# Designing a nanobody against a CBS domain protein

How can a binder hold a surface where greasy side chains alternate with exposed backbone and small polar groups? Burying the first is useful only if the others find hydrogen-bond partners. That is the problem around the N-terminus of this CBS domain protein from Eubacteriales.

Target sequence: MNALFLLTSKSDVAYLYDHNDIRQGLARMRIHHYTAIPVITAAGDYVGCISEGDFLWALIDRKDELPDLTIRDLIRPDFNRAAHIDITMETLLERVKVQNFVPITDDRNKFIGIITRKDVICYFQQRYEKEAIEDTKPLAVG

Starting nanobody: EVQLVESGGGLVQAGGSLRLSCVASGIGMISKQNAWYRQPPGNERDWVATILDMSIYYADSVKGRFTVSRDNAKNTLYLQMNSLEPEDTATYYCWDLGFIIWGQGTLVTVSS

Here is the predicted structure of the unmutated complex.
Amino acid sequence: MNALFLLTSKSDVAYLYDHNDIRQGLARMRIHHYTAIPVITAAGDYVGCISEGDFLWALIDRKDELPDLTIRDLIRPDFNRAAHIDITMETLLERVKVQNFVPITDDRNKFIGIITRKDVICYFQQRYEKEAIEDTKPLAVG
Amino acid sequence: EVQLVESGGGLVQAGGSLRLSCVASGIGMISKQNAWYRQPPGNERDWVATILDMSIYYADSVKGRFTVSRDNAKNTLYLQMNSLEPEDTATYYCWDLGFIIWGQGTLVTVSS
């Protein structure tokens, strides 16, 4: 089953631009209380994801470079690869075991949004609650 | 509570057209993230189209034949289906992410 119906649109998601400097990146993560955040180009192409840990190690290991570093310089190539709009529920479930969200791209590699672990849980929780209600003898109180 | 209500399904000959509608019942408003899915007889529910703000995405099997639109004044999502084929026979479901609900579906049967 295609899982795209769980997508949260880019317009409702915080992200960074790859050309942002380190201070801009940290400020935006702090405001949104994110431990990890998607990164895109100015044209909207998905670049990757960056975590608080990536910033931490840059501050420790690359202190002398900091004024010249951008978010792109911190991106790990295989961290939280985007999935396509054809994402299946099976693939989504495997991905959210490991990551809090899965970035989604279209055929042109444009970032269109994310599917969160929270929304996956909420979806199955609602189905579980519906199934539990149908299995109980009393239907209503009051 | 909020229910999504699909309508406009029916029997149509191959090459024909139908327009499906989806509206939220009561005081609920459809969110800015909606989708159409379909379930062919004896098969899994399959993706048809998704609308995100101003962007619309279609499954390859329906591109050029199906068009999604939204009328915010009427709180209604539409699916215009042209050049219908027998493999388009399915129950069509509306999805709204904001309410985390499916509609109850409307049956489309395309005869050869």

All structures and binding effects here, however plausible, are computed rather than measured. Numbering is sequential along each chain, not by an antibody scheme. Substitutions are always in the nanobody and are made on the running best, initially the starting design.

## 1. Leucine 52 to phenylalanine, tyrosine 57 to valine

In CDR2, Leu52 packs against target Leu7 and Ile112, and Tyr57 against target Asp106 and Ile112. What happens when one grows and the other shrinks?

Result: Predicted affinity falls sharply, and no reliable pose emerges. Crowding at 52 or lost coverage at 57 could be responsible.

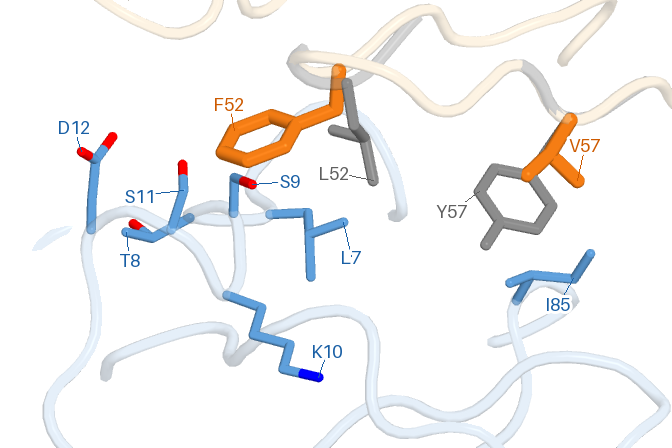
Phe52 and Val57 overlaid on the earlier pose near target Leu7, Ser9 and Ile85, with old side chains gray, new ones orange and target residues blue. Only one of the repeated predictions is pictured each time, with dashes for its possible hydrogen bonds; the description keeps to bonds found in a majority of the models.

## 2. Methionine 29 to isoleucine, glutamine 33 to glutamate

In CDR1, Met29 has no lasting contact, while Gln33 hydrogen-bonds to the backbone of target Leu7 and Ser9. How does this pair fare?

Result: It ranks far worse, with no dependable pose. Glutamate lacks glutamine's hydrogen-bond donor, a plausible cause, though the substitutions are not separated.

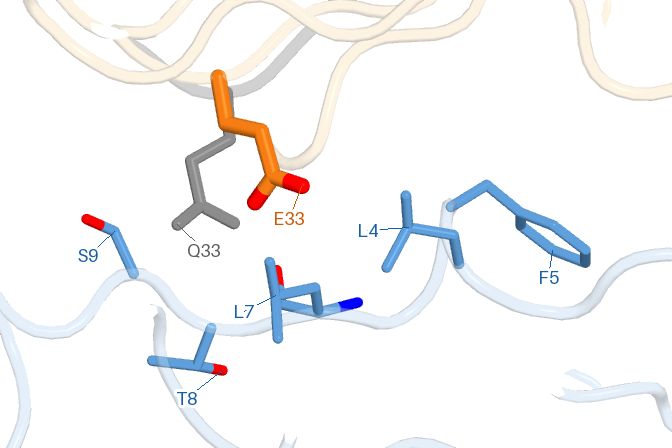
Glu33 overlaid on the earlier pose beside target Leu7, Thr8 and Ser9.

## 3. Tryptophan 95 to methionine, isoleucine 100 to serine

In CDR3, Trp95 bonds to the backbone of target Phe5 and packs against Phe5 and Tyr123. Ile100 contacts target Tyr123 and Gln126. What do smaller side chains do?

Result: Predicted binding is essentially unchanged, and the running best stays. Met95 still rests on Phe5, Ser100 makes no lasting contact, and nanobody Tyr57 gains target Ile85. Several polar links disappear, so the contacts do not readily explain the tie.

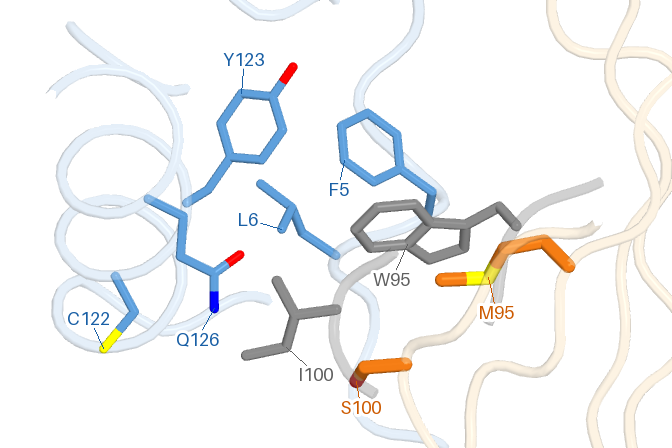
Met95 and Ser100 with target Phe5, Tyr123 and Gln126.

## 4. Aspartate 53 to asparagine

Asp53 in CDR2 hydrogen-bonds to target Ser9 and Ser11. What follows from removing its charge?

Result: Predicted affinity decreases greatly. Asn53 keeps only the Ser11 bond, and a neutral amide may be a poorer partner for these hydroxyls.

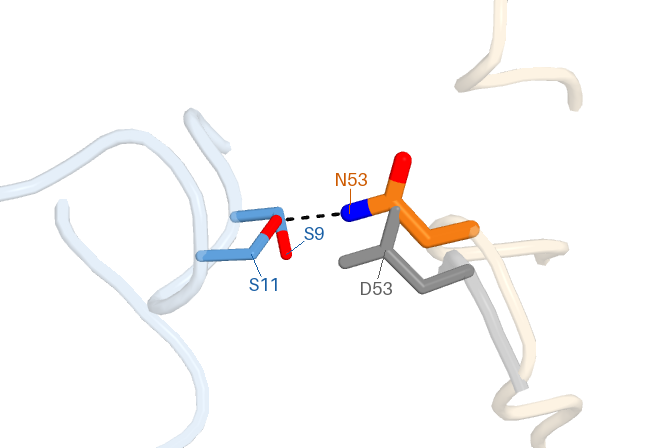
Asn53 with target Ser9 and Ser11.

## 5. Phenylalanine 99 to aspartate

Phe99 in CDR3 only grazes target Gln126. How does an acid fare here?

Result: The variant is strongly disfavored by the calculation and has no reliable pose. Target contacts do not explain this; the ring may support the loop's shape.

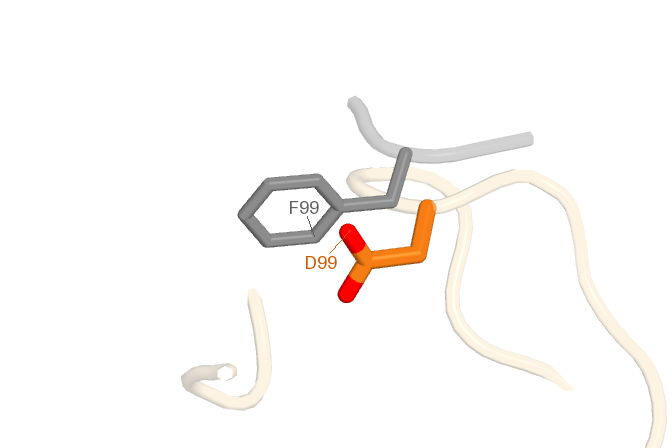
Phenylalanine 99 to aspartate, with no target residue close enough to draw.

## 6. Leucine 52 to glycine

Leu52 lies against target Leu7 and Ile112. What if its side chain is removed?

Result: Predicted binding is greatly reduced, leaving the pose uncertain. Glycine probably leaves a gap beside these hydrophobic residues and loosens the loop.

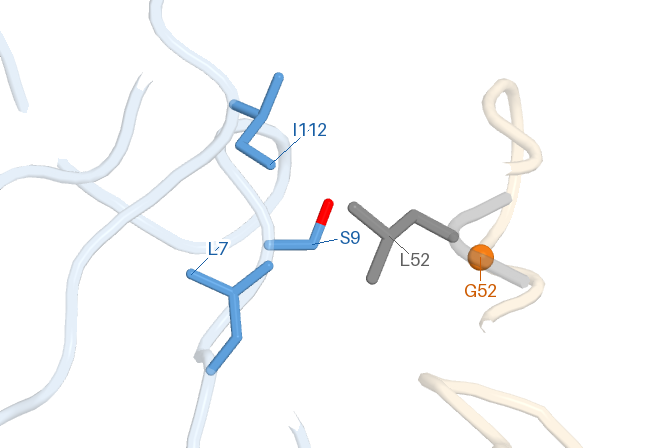
Gly52 overlaid on the earlier pose near target Leu7, Ser9 and Ile112.

## 7. Isoleucine 100 to phenylalanine

Ile100 packs against target Tyr123 and Gln126, with a backbone hydrogen bond to the latter. What does a ring do here?

Result: Predicted affinity rises, making this the running best. Phe100 spans target Leu6, Asp119, Cys122 and Tyr123. Wider coverage of these helices apparently outweighs losing nanobody Lys32's salt bridge to target Asp12 and Asp53's bond to target Ser9.

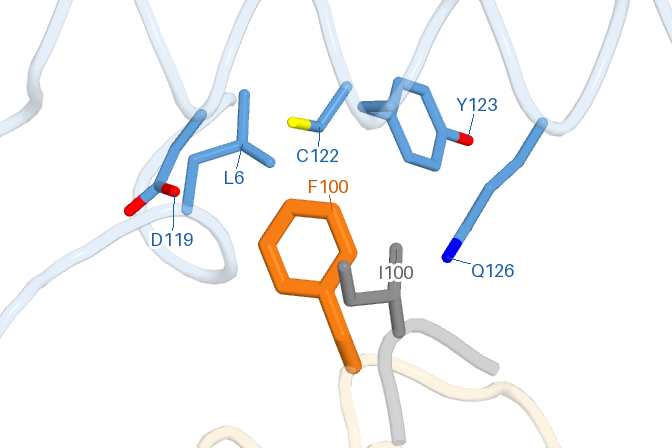
Phe100 with target Leu6, Asp119, Cys122, Tyr123 and Gln126.

## 8. Leucine 97 to tryptophan

In the running best, Leu97 of CDR3 touches target Leu7. How does a much larger side chain fare?

Result: The calculation favors it, and Trp97 is carried forward with Phe100. It covers target Leu7 and Thr8, while nanobody Gln33 regains its bond to the Leu7 backbone. The broad ring probably buries more of this loop.

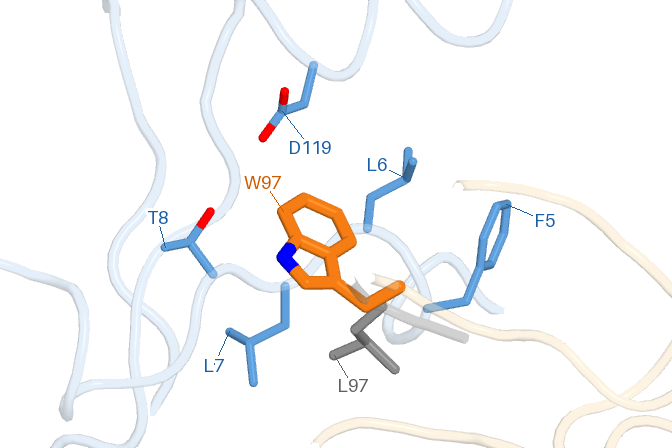
Trp97 with target Leu6, Leu7 and Thr8.

## 9. Tryptophan 97 to tyrosine

Trp97 rests on target Leu7 and Thr8. What changes with a hydroxyl-bearing ring?

Result: Predicted affinity holds about level, so Trp97 stays. Tyr97 also packs against target Leu6 and Asp119 and hydrogen-bonds to Thr8 and Asp119. The cost of stripping water from these groups may offset the gain, as may nanobody Asp60 approaching the like-charged target Asp107.

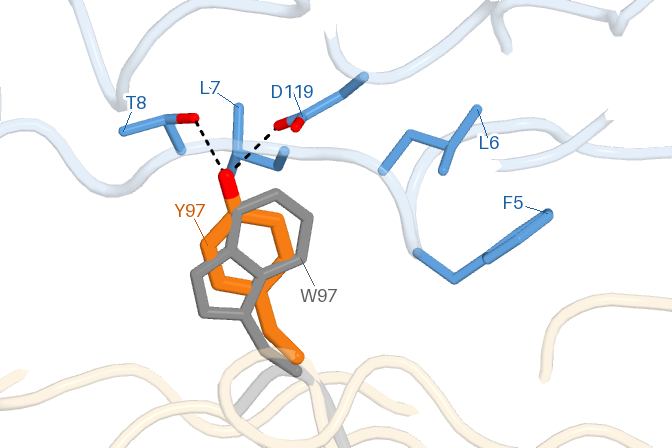
Tyr97 with target Leu6, Leu7, Thr8 and Asp119.

## 10. Leucine 52 to tyrosine, tryptophan 95 to leucine

Leu52 touches target Leu7, while Trp95 engages target Phe5 and Tyr123. What comes of adding a ring at one position and removing it at the other?

Result: The variant ranks far worse and yields no trustworthy pose. Either substitution could be responsible, although both variants with a ring at 52 are disfavored.

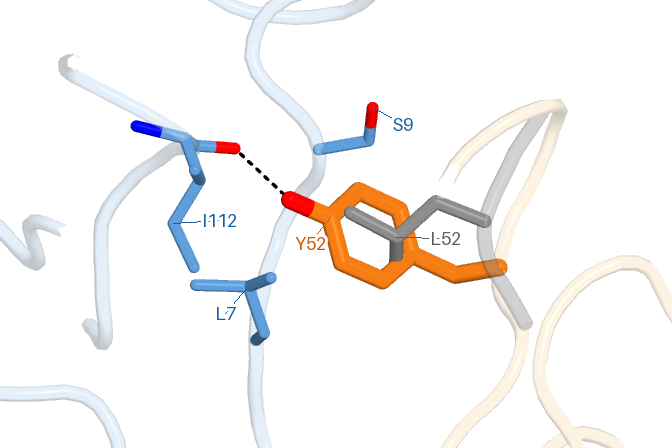
Tyr52 with target Leu7, Ser9 and Ile112.

## 11. Tryptophan 95 to phenylalanine

Trp95 packs against target Phe5 and Tyr123 and bonds to the Phe5 backbone. What does a smaller aromatic do?

Result: Predicted affinity falls steeply, without a reliable pose. Phenylalanine cannot make that bond, but neither can methionine, tolerated alongside Ser100 in variant 3. Fit may matter more, with flexible methionine adapting where a rigid ring cannot.

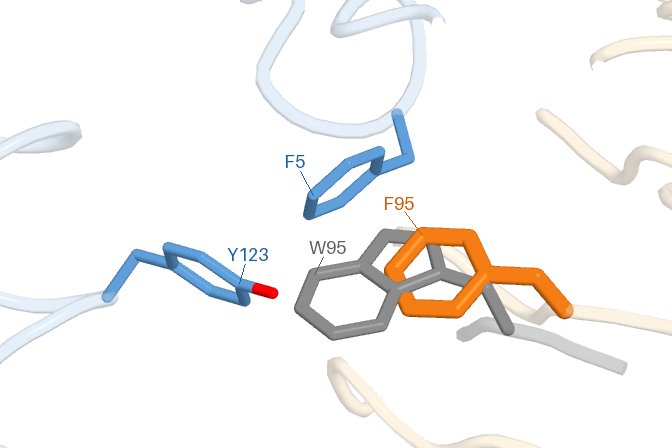
Phe95 with target Phe5 and Tyr123.

## 12. Tyrosine 57 to lysine

Tyr57 now covers target Ile85, Asp106 and Ile112 and hydrogen-bonds to Asp106. How does a positive charge fare here?

Result: Predicted binding is much reduced, and the pose is uncertain. Any attraction to Asp106 seemingly cannot replace a ring lying against the isoleucines.

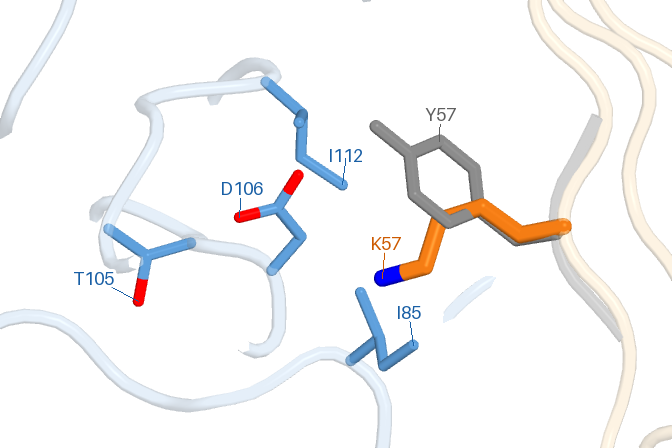
Lys57 overlaid on the earlier pose near target Ile85, Asp106 and Ile112.

## 13. Aspartate 53 to glutamate

Asp53 at this stage hydrogen-bonds to target Ser11. What does a longer acid do?

Result: Predicted binding is about unchanged, and Asp53 stays. Glu53 only brushes Ser11. Since asparagine keeps that bond yet ranks far worse, negative charge appears more important than the bond itself.

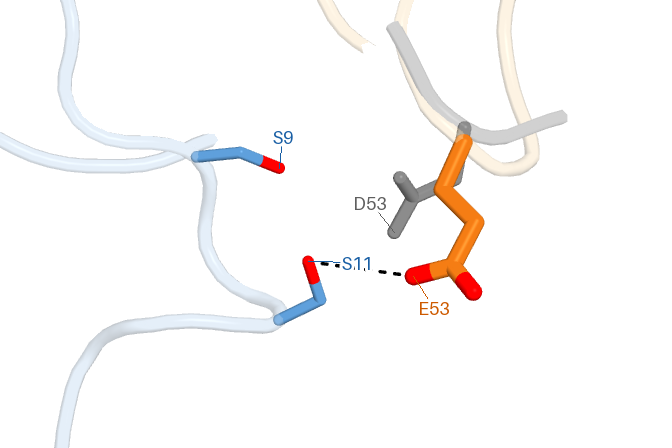
Glu53 with target Ser9 and Ser11.

## 14. Phenylalanine 100 to leucine

Phe100 contacts target Leu6, Asp119, Cys122, Tyr123 and Gln126. How does an aliphatic side chain compare?

Result: Predicted affinity decreases. Leu100 only skims Gln126, suggesting that hydrophobicity without the ring's reach cannot cover this patch.

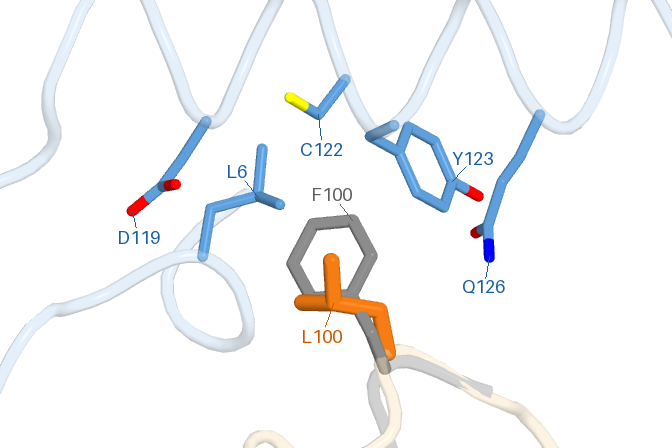
Leu100 with target Leu6, Cys122, Tyr123 and Gln126.

## 15. Isoleucine 30 to threonine, isoleucine 56 to proline

Neither Ile30 in CDR1 nor Ile56 in CDR2 has a lasting target contact. What does replacing both do?

Result: Predicted binding is improved, and both substitutions join the running best. Neither new residue makes a steady contact, but nanobody Gln33 gains packing and a backbone bond with target Phe5, and Leu52 reaches target Ser9. Tyr57 loses its hydrogen bond to target Asp106, and Phe100 its bond to target Gln126. The benefit may come through loop shape, and cannot be assigned to either substitution alone.

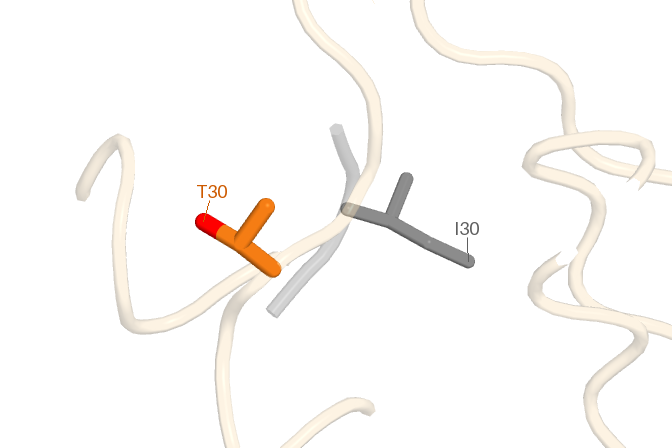
Isoleucine 30 to threonine, with the old nanobody overlaid on the new pose and no target residue close enough to draw.

## 16. Tryptophan 97 to alanine, phenylalanine 100 to isoleucine

Trp97 now lies along target Leu6, Leu7 and Thr8, bonding to the backbone of both leucines. Phe100 covers target Leu6 and the helix from Asp119 to Gln126. What happens without both rings?

Result: The variant ranks worse. Ala97 scarcely meets target Phe5, Ile100 only grazes target Tyr123 and Gln126, and nanobody Asp60 nears target Asp107. Lost packing is the likely cause, though each position's share is unknown.

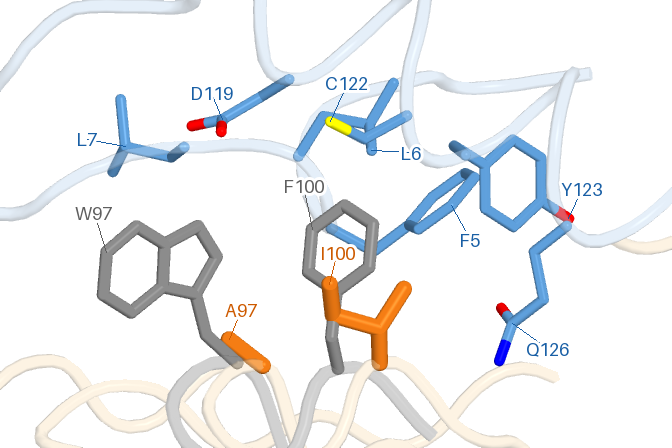
Ala97 and Ile100 with target Phe5, Leu6, Leu7, Tyr123 and Gln126.

## What this target wants from a binder

The best design overall is variant 15, carrying Thr30, Pro56, Trp97 and Phe100. It ranks far better than the start, and its interface is predicted with confidence.

Final nanobody: EVQLVESGGGLVQAGGSLRLSCVASGIGMTSKQNAWYRQPPGNERDWVATILDMSPYYADSVKGRFTVSRDNAKNTLYLQMNSLEPEDTATYYCWDWGFFIWGQGTLVTVSS

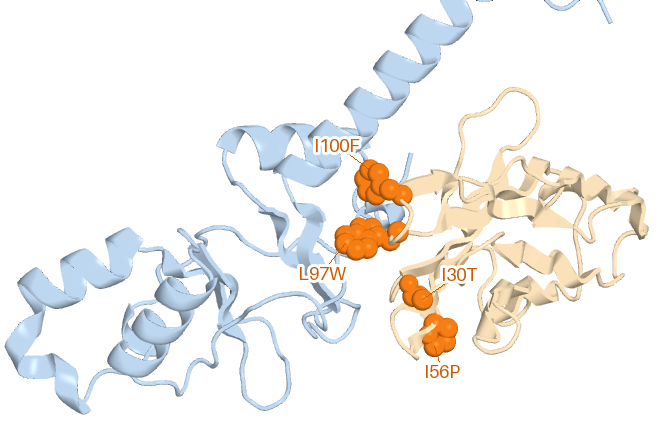
The final complex, with the target pale blue, the nanobody pale orange and side chains that differ from the start as orange spheres.

The predictions favor aromatic coverage from CDR3: tryptophan or tyrosine at 97 over target Leu6 to Thr8, and phenylalanine at 100 against target Leu6, Cys122 and Tyr123. They support keeping Trp95 on target Phe5, with methionine tolerated in one pairing. In CDR2, they favor leucine at 52 and tyrosine at 57 around target Ile112, and an acid at 53 near target Ser9 and Ser11. Thr30 and Pro56 are favored together, apparently indirectly.

Nanobody Gln33 and framework Tyr37 satisfy the target's exposed N-terminal backbone. Framework Glu44, Arg45, Trp47 and Trp102 surround target Met1 to Phe5, while Lys32 and Lys63 form salt bridges with target Asp12 and Asp107. Of these, only Gln33 is varied here.

The predictions argue against glycine at 52, asparagine at 53, lysine at 57, phenylalanine at 95, aspartate at 99 and leucine at 100. Rings at 52 and glutamate at 33 also look unfavorable, though they appear only in paired substitutions.